Q: How does a binder grip a site where greasy helical side chains sit among glutamates, beside strands carrying polar and basic groups? The target is a NIPSNAP domain-containing protein from Bacilli, and the binder is a nanobody.

Target: MEVRLTKYRIKEGKSKRVDEWMDMLNENMDKVLIILKNENLYVETMFREKSSDGEFLYWYAIKGREVEVELTEEETNNKNEIIKKHMEFWEECIVPEEQPVINTEVVMIPKNIQEKMN

Starting nanobody: QVQLVESGGGLVQPGGSLRLSCAASGSLSHSLTRGWYRQAPGEQRESVASMNFQGRTKYADSVKGRFTISRDNAKNTVALQMNSLKPEDTAVYYCHALIIKAFTATHYWGQGTQVTVSS

A: It has to cover nonpolar surface while leaving polar groups a partner or access to water. Every structure and binding outcome here is computed, not measured. Numbering runs sequentially along each chain, with no antibody scheme, and each mutant is built on and compared with the incumbent, the best design so far.

Q: Tell me what p.Phe103Ala + p.Thr104Val, in CDR3, does to predicted affinity.

A: It lowers it sharply. The binder's Phe103 starts out among the target's Leu25, Val32, Ile35, Leu36, Trp59, Ile82 and His86, while Thr104 only grazes the strands. The mutant cannot be placed reliably. Losing the ring is a plausible cause, but the two mutations are not separated.

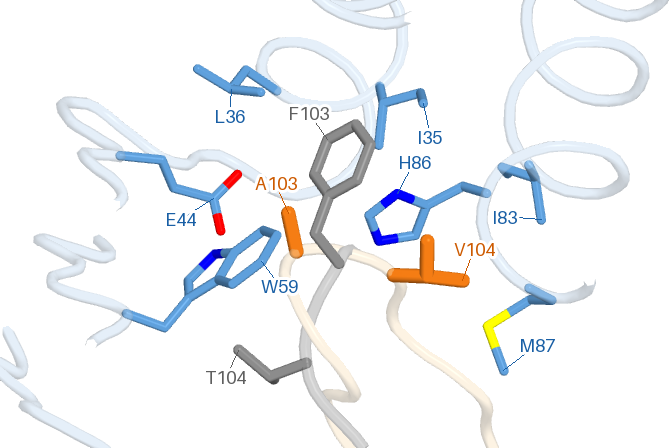
The p.Phe103Ala + p.Thr104Val site, with old side chains gray, new ones orange, and target residues including Ile35, Trp59 and His86 blue. Each close-up shows one of several predicted models, with close polar atoms joined by dashes; the description keeps to bonds found in a majority of the models.

Q: True or false: with p.Phe103Asp, the nanobody is predicted to bind less well than the incumbent.

A: True, far less well. No dependable binding arrangement emerges, probably because a carboxylate is costly to bury in a largely hydrophobic pocket beside the target's Glu44.

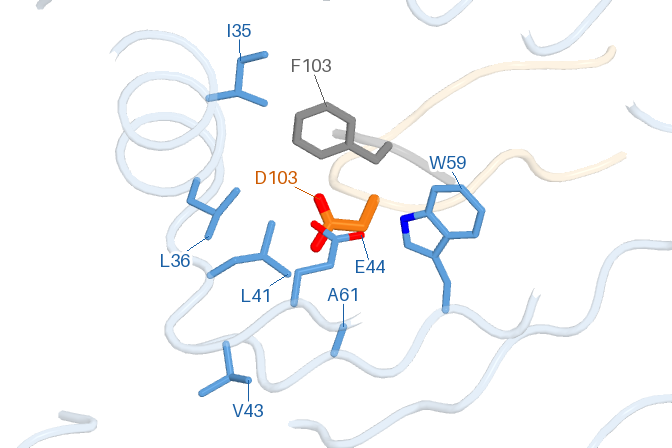
The p.Phe103Asp mutant laid onto the earlier pose, near target Ile35, Leu36, Glu44 and Trp59.

Q: Does p.Leu32Val + p.Phe103Leu make the modelled association less stable?

A: Yes, much less stable. In CDR1, Leu32 rests against the target's Met87 and Trp90, whereas valine makes no lasting contact. Leu103 reaches only part of the pocket, the nanobody shifts, and its Phe53 leaves target Glu91. Either smaller side chain could contribute.

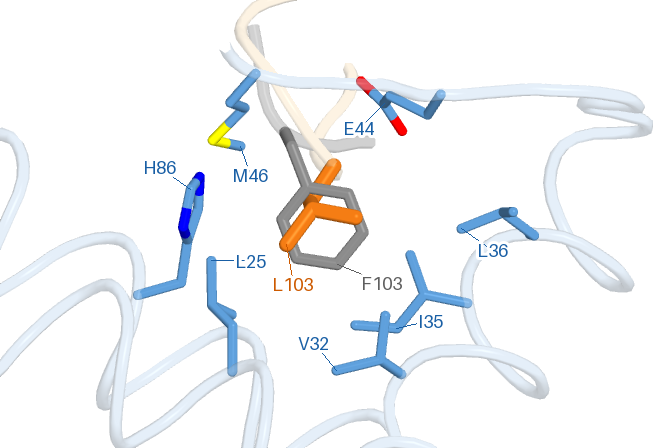
The p.Phe103Leu mutation amid target Leu25, Val32, Glu44 and His86.

Q: If p.Leu32Phe were made, would you expect a stronger or weaker binder?

A: Much weaker, by prediction. Leucine's fit against target Met87 and Trp90 gives way to a complex with no trustworthy orientation. The ring may be too bulky there, though no contacts are available to confirm it.

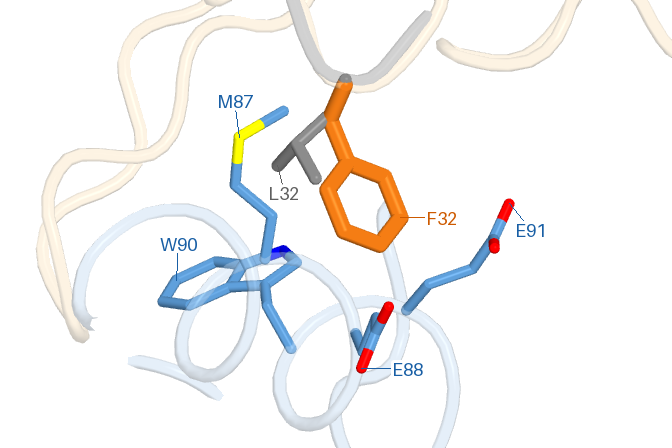
The p.Leu32Phe mutant superimposed on the earlier pose, beside target Met87, Trp90 and Glu91.

Q: Will p.Leu98Glu let the modelled binder engage the target more strongly?

A: No, far less strongly. Leu98 in CDR3 only brushes the target's Trp90 and Pro96, yet the mutant finds no convincing placement. Such light contact explains little; the leucine may help support its own loop.

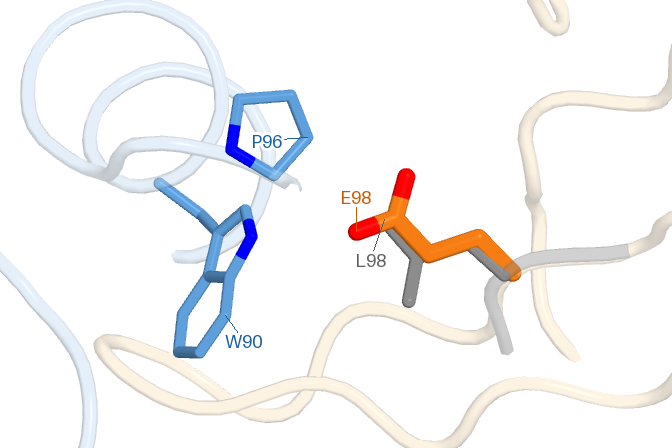
The p.Leu98Glu mutant laid onto the earlier pose, with target Trp90 and Pro96.

Q: What does p.Phe103Asn do to predicted affinity?

A: It lowers it greatly. Asparagine hydrogen-bonds to the target's Glu44 and His86 but gives up the ring's contacts with Leu25, Val32, Ile35, Leu36 and Ile82. Polar bonds apparently cannot repay that loss of buried hydrophobic surface.

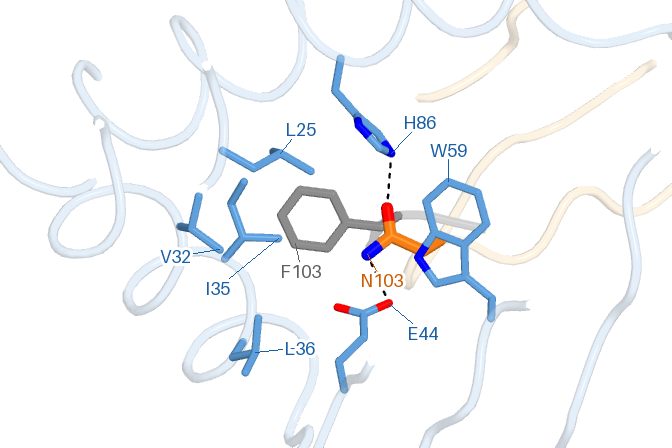
The p.Phe103Asn mutation among target Leu25, Ile35, Glu44 and His86.

Q: True or false: p.Phe53Tyr leaves predicted binding poorer than the incumbent's.

A: False; it is about as good. This CDR2 ring still lies against target Met87 and Glu91, although contact with Glu88 goes. The hydroxyl seems tolerated, and the starting design remains the incumbent.

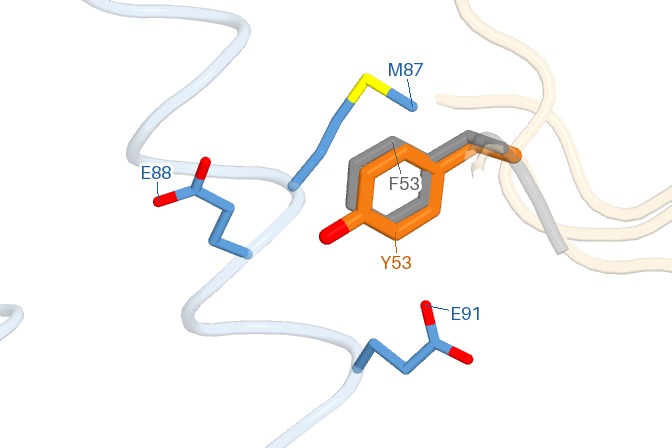
The p.Phe53Tyr mutation beside target Met87, Glu88 and Glu91.

Q: Does p.Lys58Arg destabilize the computed complex?

A: No, it is predicted to become more stable. Lys58 in CDR2 has no consistent partner, and arginine just reaches target Pro96. Elsewhere, the backbones of binder Ala102 and Phe103 gain hydrogen bonds to target Glu39 and Glu44 respectively, and binder Ile100 meets target Ile83, though Phe103 leaves target Trp59. The benefit may therefore be indirect. This mutant becomes the incumbent.

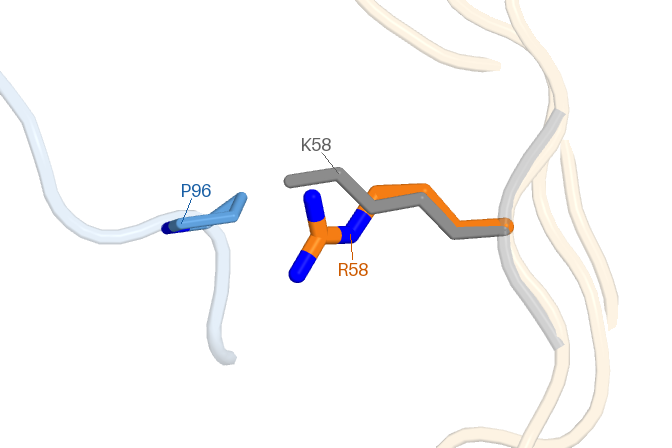
The p.Lys58Arg mutation near target Pro96, with the old binder laid onto the new pose.

Q: Would you call p.Phe103Val a stronger or weaker binder in the predictions?

A: Far weaker. Valine keeps the backbone hydrogen bonds to target Glu44 and His86 but misses the pocket's aliphatic lining. Being hydrophobic seems insufficient without reach.

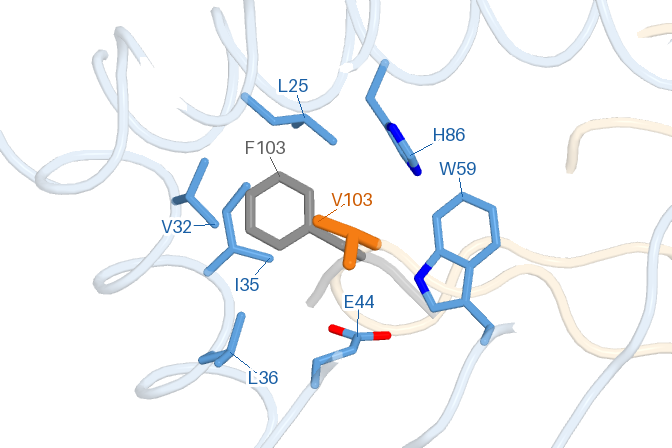
The p.Phe103Val mutation with target Leu25, Leu36, Glu44, Trp59 and His86.

Q: Will p.Leu32Phe + p.Thr104Ser strengthen predicted engagement?

A: No, it weakens it considerably. Here Phe32 does contact the target's Met87, Trp90 and Glu91, while Ser104 stays against target Trp59 but loses the hydrogen bonds that the incumbent's threonine makes to Glu44. Since p.Leu32Phe alone harms the starting design, serine's share is uncertain.

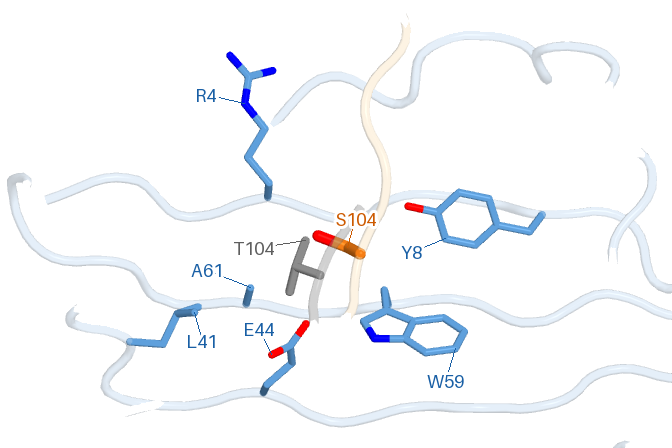
The p.Thr104Ser mutation near target Tyr8, Glu44 and Trp59.

Q: Tell me how p.Asn52Asp + p.Phe103Leu affects computed affinity.

A: It lowers it. Asn52 in CDR2 hydrogen-bonds to target Glu91, and aspartate replaces that bond with a close approach of negative charges. Leu103 retains target Ile35, Glu44 and His86 but loses the rest of the pocket. Both changes look unfavorable, and neither is isolated.

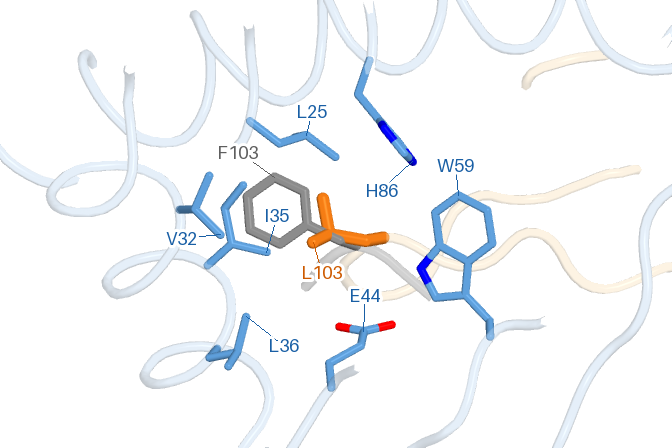
The p.Phe103Leu mutation among target Val32, Ile35, Glu44 and His86.

Q: True or false: with p.Ala102Arg, predicted binding falls short of the incumbent's.

A: True, by a wide margin. Ala102 touches target Leu41 and bonds to Glu39 through its backbone. Arginine forms salt bridges with target Glu39 and Glu44, but the nanobody moves: its Ile100 leaves target Ile83 and His86, and its Lys101 loses a salt bridge to Glu66. Accommodating the long side chain seems to cost more than the charge pairing returns.

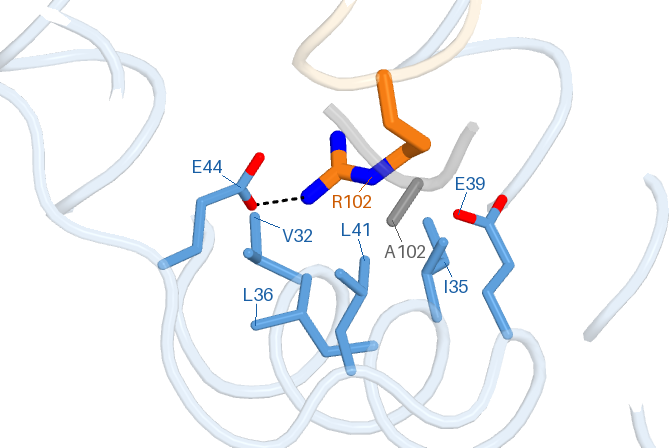
The p.Ala102Arg mutation beside target Ile35, Glu39, Leu41 and Glu44.

Q: Does p.Phe103Tyr make the predicted association less stable?

A: Yes, much less. Tyrosine occupies most of the same pocket and hydrogen-bonds to the backbone of target Val32. However, binder Ala102 and Thr104 lose their backbone bonds to target Glu39 and Glu44, suggesting that making room for the hydroxyl unsettles the loop.

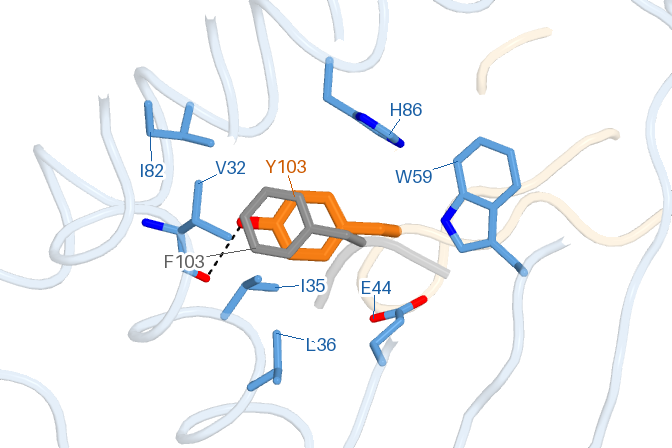
The p.Phe103Tyr mutation amid target Val32, Ile35, Trp59 and His86.

Q: With p.Thr104Asn, would you expect a stronger or weaker binder?

A: Stronger, as modelled. Asparagine keeps the backbone bond to target Glu44 and the contact with Trp59, while its side chain bonds to the target's Thr6 and Tyr8 in place of Glu44. The longer amide seems well suited to those strand hydroxyls. Binder Ala105 gives up its own bond to Tyr8, and binder His30 gains one to target Asn80. The incumbent now carries Arg58 and Asn104.

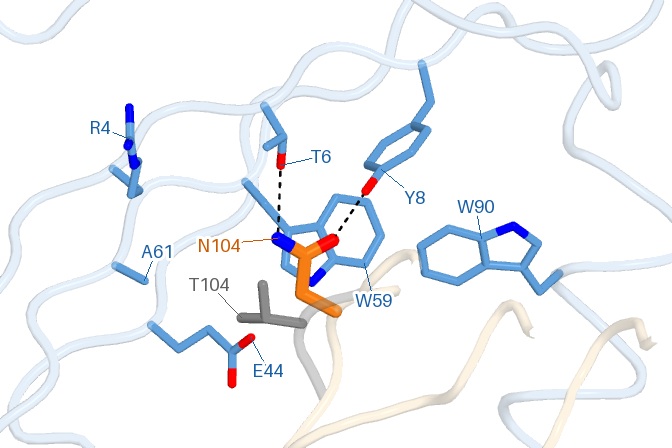
The p.Thr104Asn mutation with target Thr6, Tyr8, Glu44 and Trp59.

Q: Will p.His30Leu + p.Ala102His tighten the predicted grip?

A: No, it loosens it greatly. Leu30 in CDR1 loses histidine's bond to target Asn80 and only skims Ile83 and Met87. His102 bonds to target Glu44, but neighboring Phe103 loses its backbone bonds to Glu44 and Trp59. Crowding in CDR3 is plausible, though this pair cannot settle the cause.

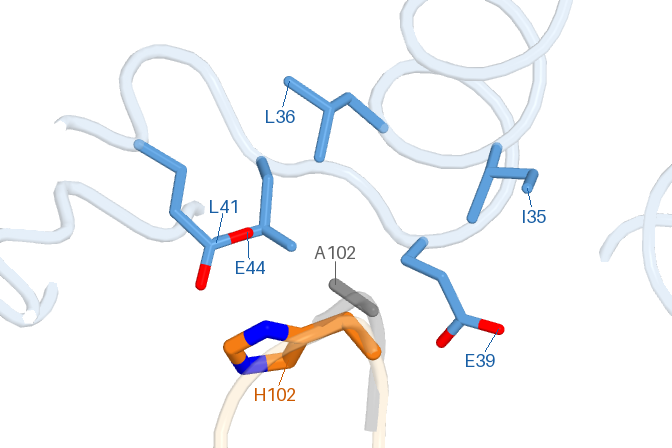
The p.Ala102His mutation near target Glu39, Leu41 and Glu44.

Q: Tell me what p.Ser31Thr + p.Thr106Glu does to predicted affinity.

A: It raises it. Binder position 31 brushes target Met87 either way. Thr106 in CDR3 has no regular partner, whereas glutamate forms salt bridges with the target's Arg4 and Lys63. That pairing is the likelier explanation, although neither mutation appears alone. Both join the incumbent.

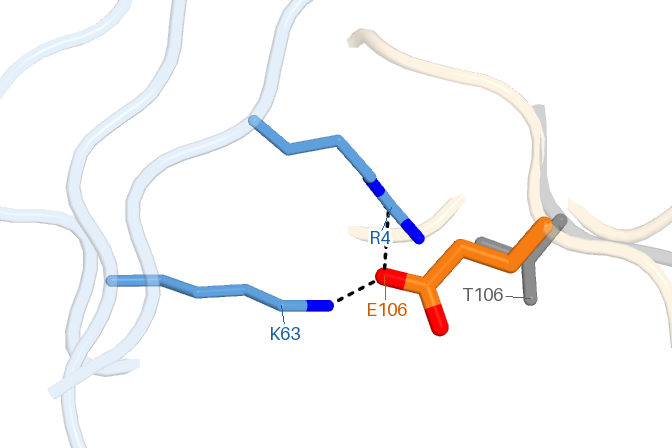
The p.Thr106Glu mutation with target Arg4 and Lys63.

Q: True or false: with p.Lys101Arg + p.His107Asn, the nanobody is no longer expected to bind as well.

A: False; predicted binding is about the same. Lys101 makes only glancing contact, while arginine bonds to the backbones of target Glu39 and Gly64. It also approaches the target's positive Lys63, and binder Asn104 loses its bond to target Thr6, so gains and losses may cancel. Binder position 107 has no persistent contact before or after. The incumbent stays.

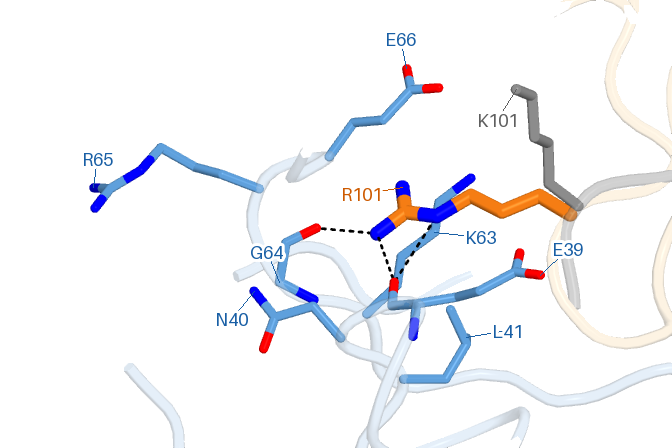
The p.Lys101Arg mutation beside target Glu39, Lys63, Gly64 and Glu66.

Q: Does p.His30Gly make the modelled association less stable?

A: No, stability is comparable. Histidine lies along the target's Lys79, Asn80, Ile83 and Met87, and glycine surrenders nearly all of that, including the hydrogen bond to Asn80. The contacts do not explain the tie, and the mutation is not kept.

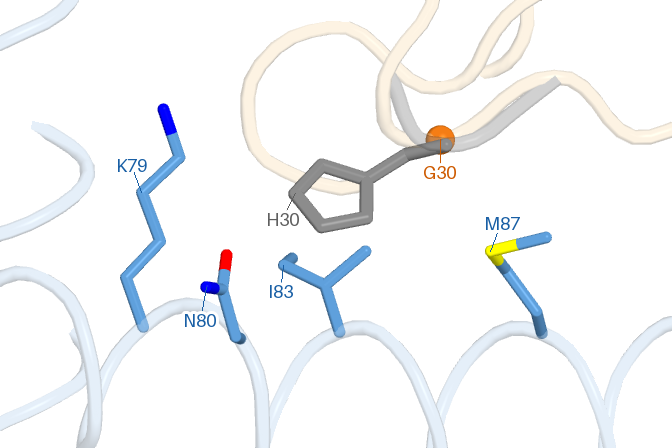
The p.His30Gly mutation near target Lys79, Asn80, Ile83 and Met87.

Q: Which design comes out best overall?

A: The one carrying p.Ser31Thr + p.Lys58Arg + p.Thr104Asn + p.Thr106Glu. It is predicted to bind far better than the start, with a confidently modelled interface.

Final sequence: QVQLVESGGGLVQPGGSLRLSCAASGSLSHTLTRGWYRQAPGEQRESVASMNFQGRTRYADSVKGRFTISRDNAKNTVALQMNSLKPEDTAVYYCHALIIKAFNAEHYWGQGTQVTVSS

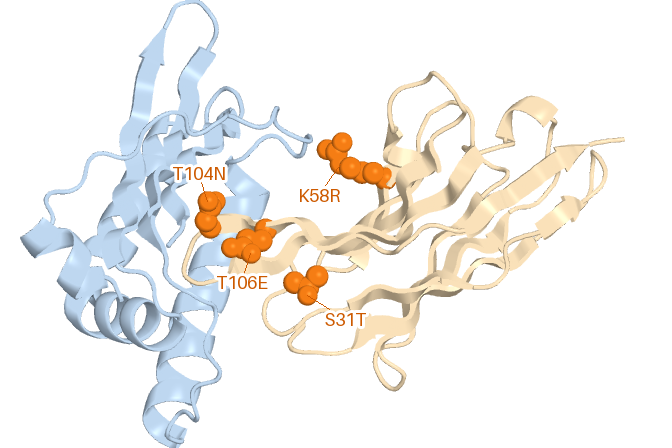
The whole final complex, with the target pale blue, the binder pale orange and side chains that differ from the start as orange spheres.

Q: What does this target want from a binder?

A: The predictions favor phenylalanine at binder position 103, filling the hydrophobic pocket between the target's helices; smaller, polar or charged replacements fare badly, as does tyrosine. Around it, they favor a small Ala102 whose backbone meets target Glu39, an amide at 104 for target Thr6 and Tyr8, and probably an acid at 106 for target Arg4 and Lys63.

Binder Leu32, Phe53 and Ile100 cover the target helix spanning Ile83 to Glu91, with neutral Asn52 bonding to that glutamate. On the binder, Arg58 helps, perhaps indirectly, while position 53 accepts tyrosine and position 30 accepts glycine. The predictions argue against phenylalanine at 32, glutamate at 98, bulk at 102 and, less certainly, an acid at 52. New polar contacts seem to pay only when the CDR3 loop stays seated and its pocket stays filled.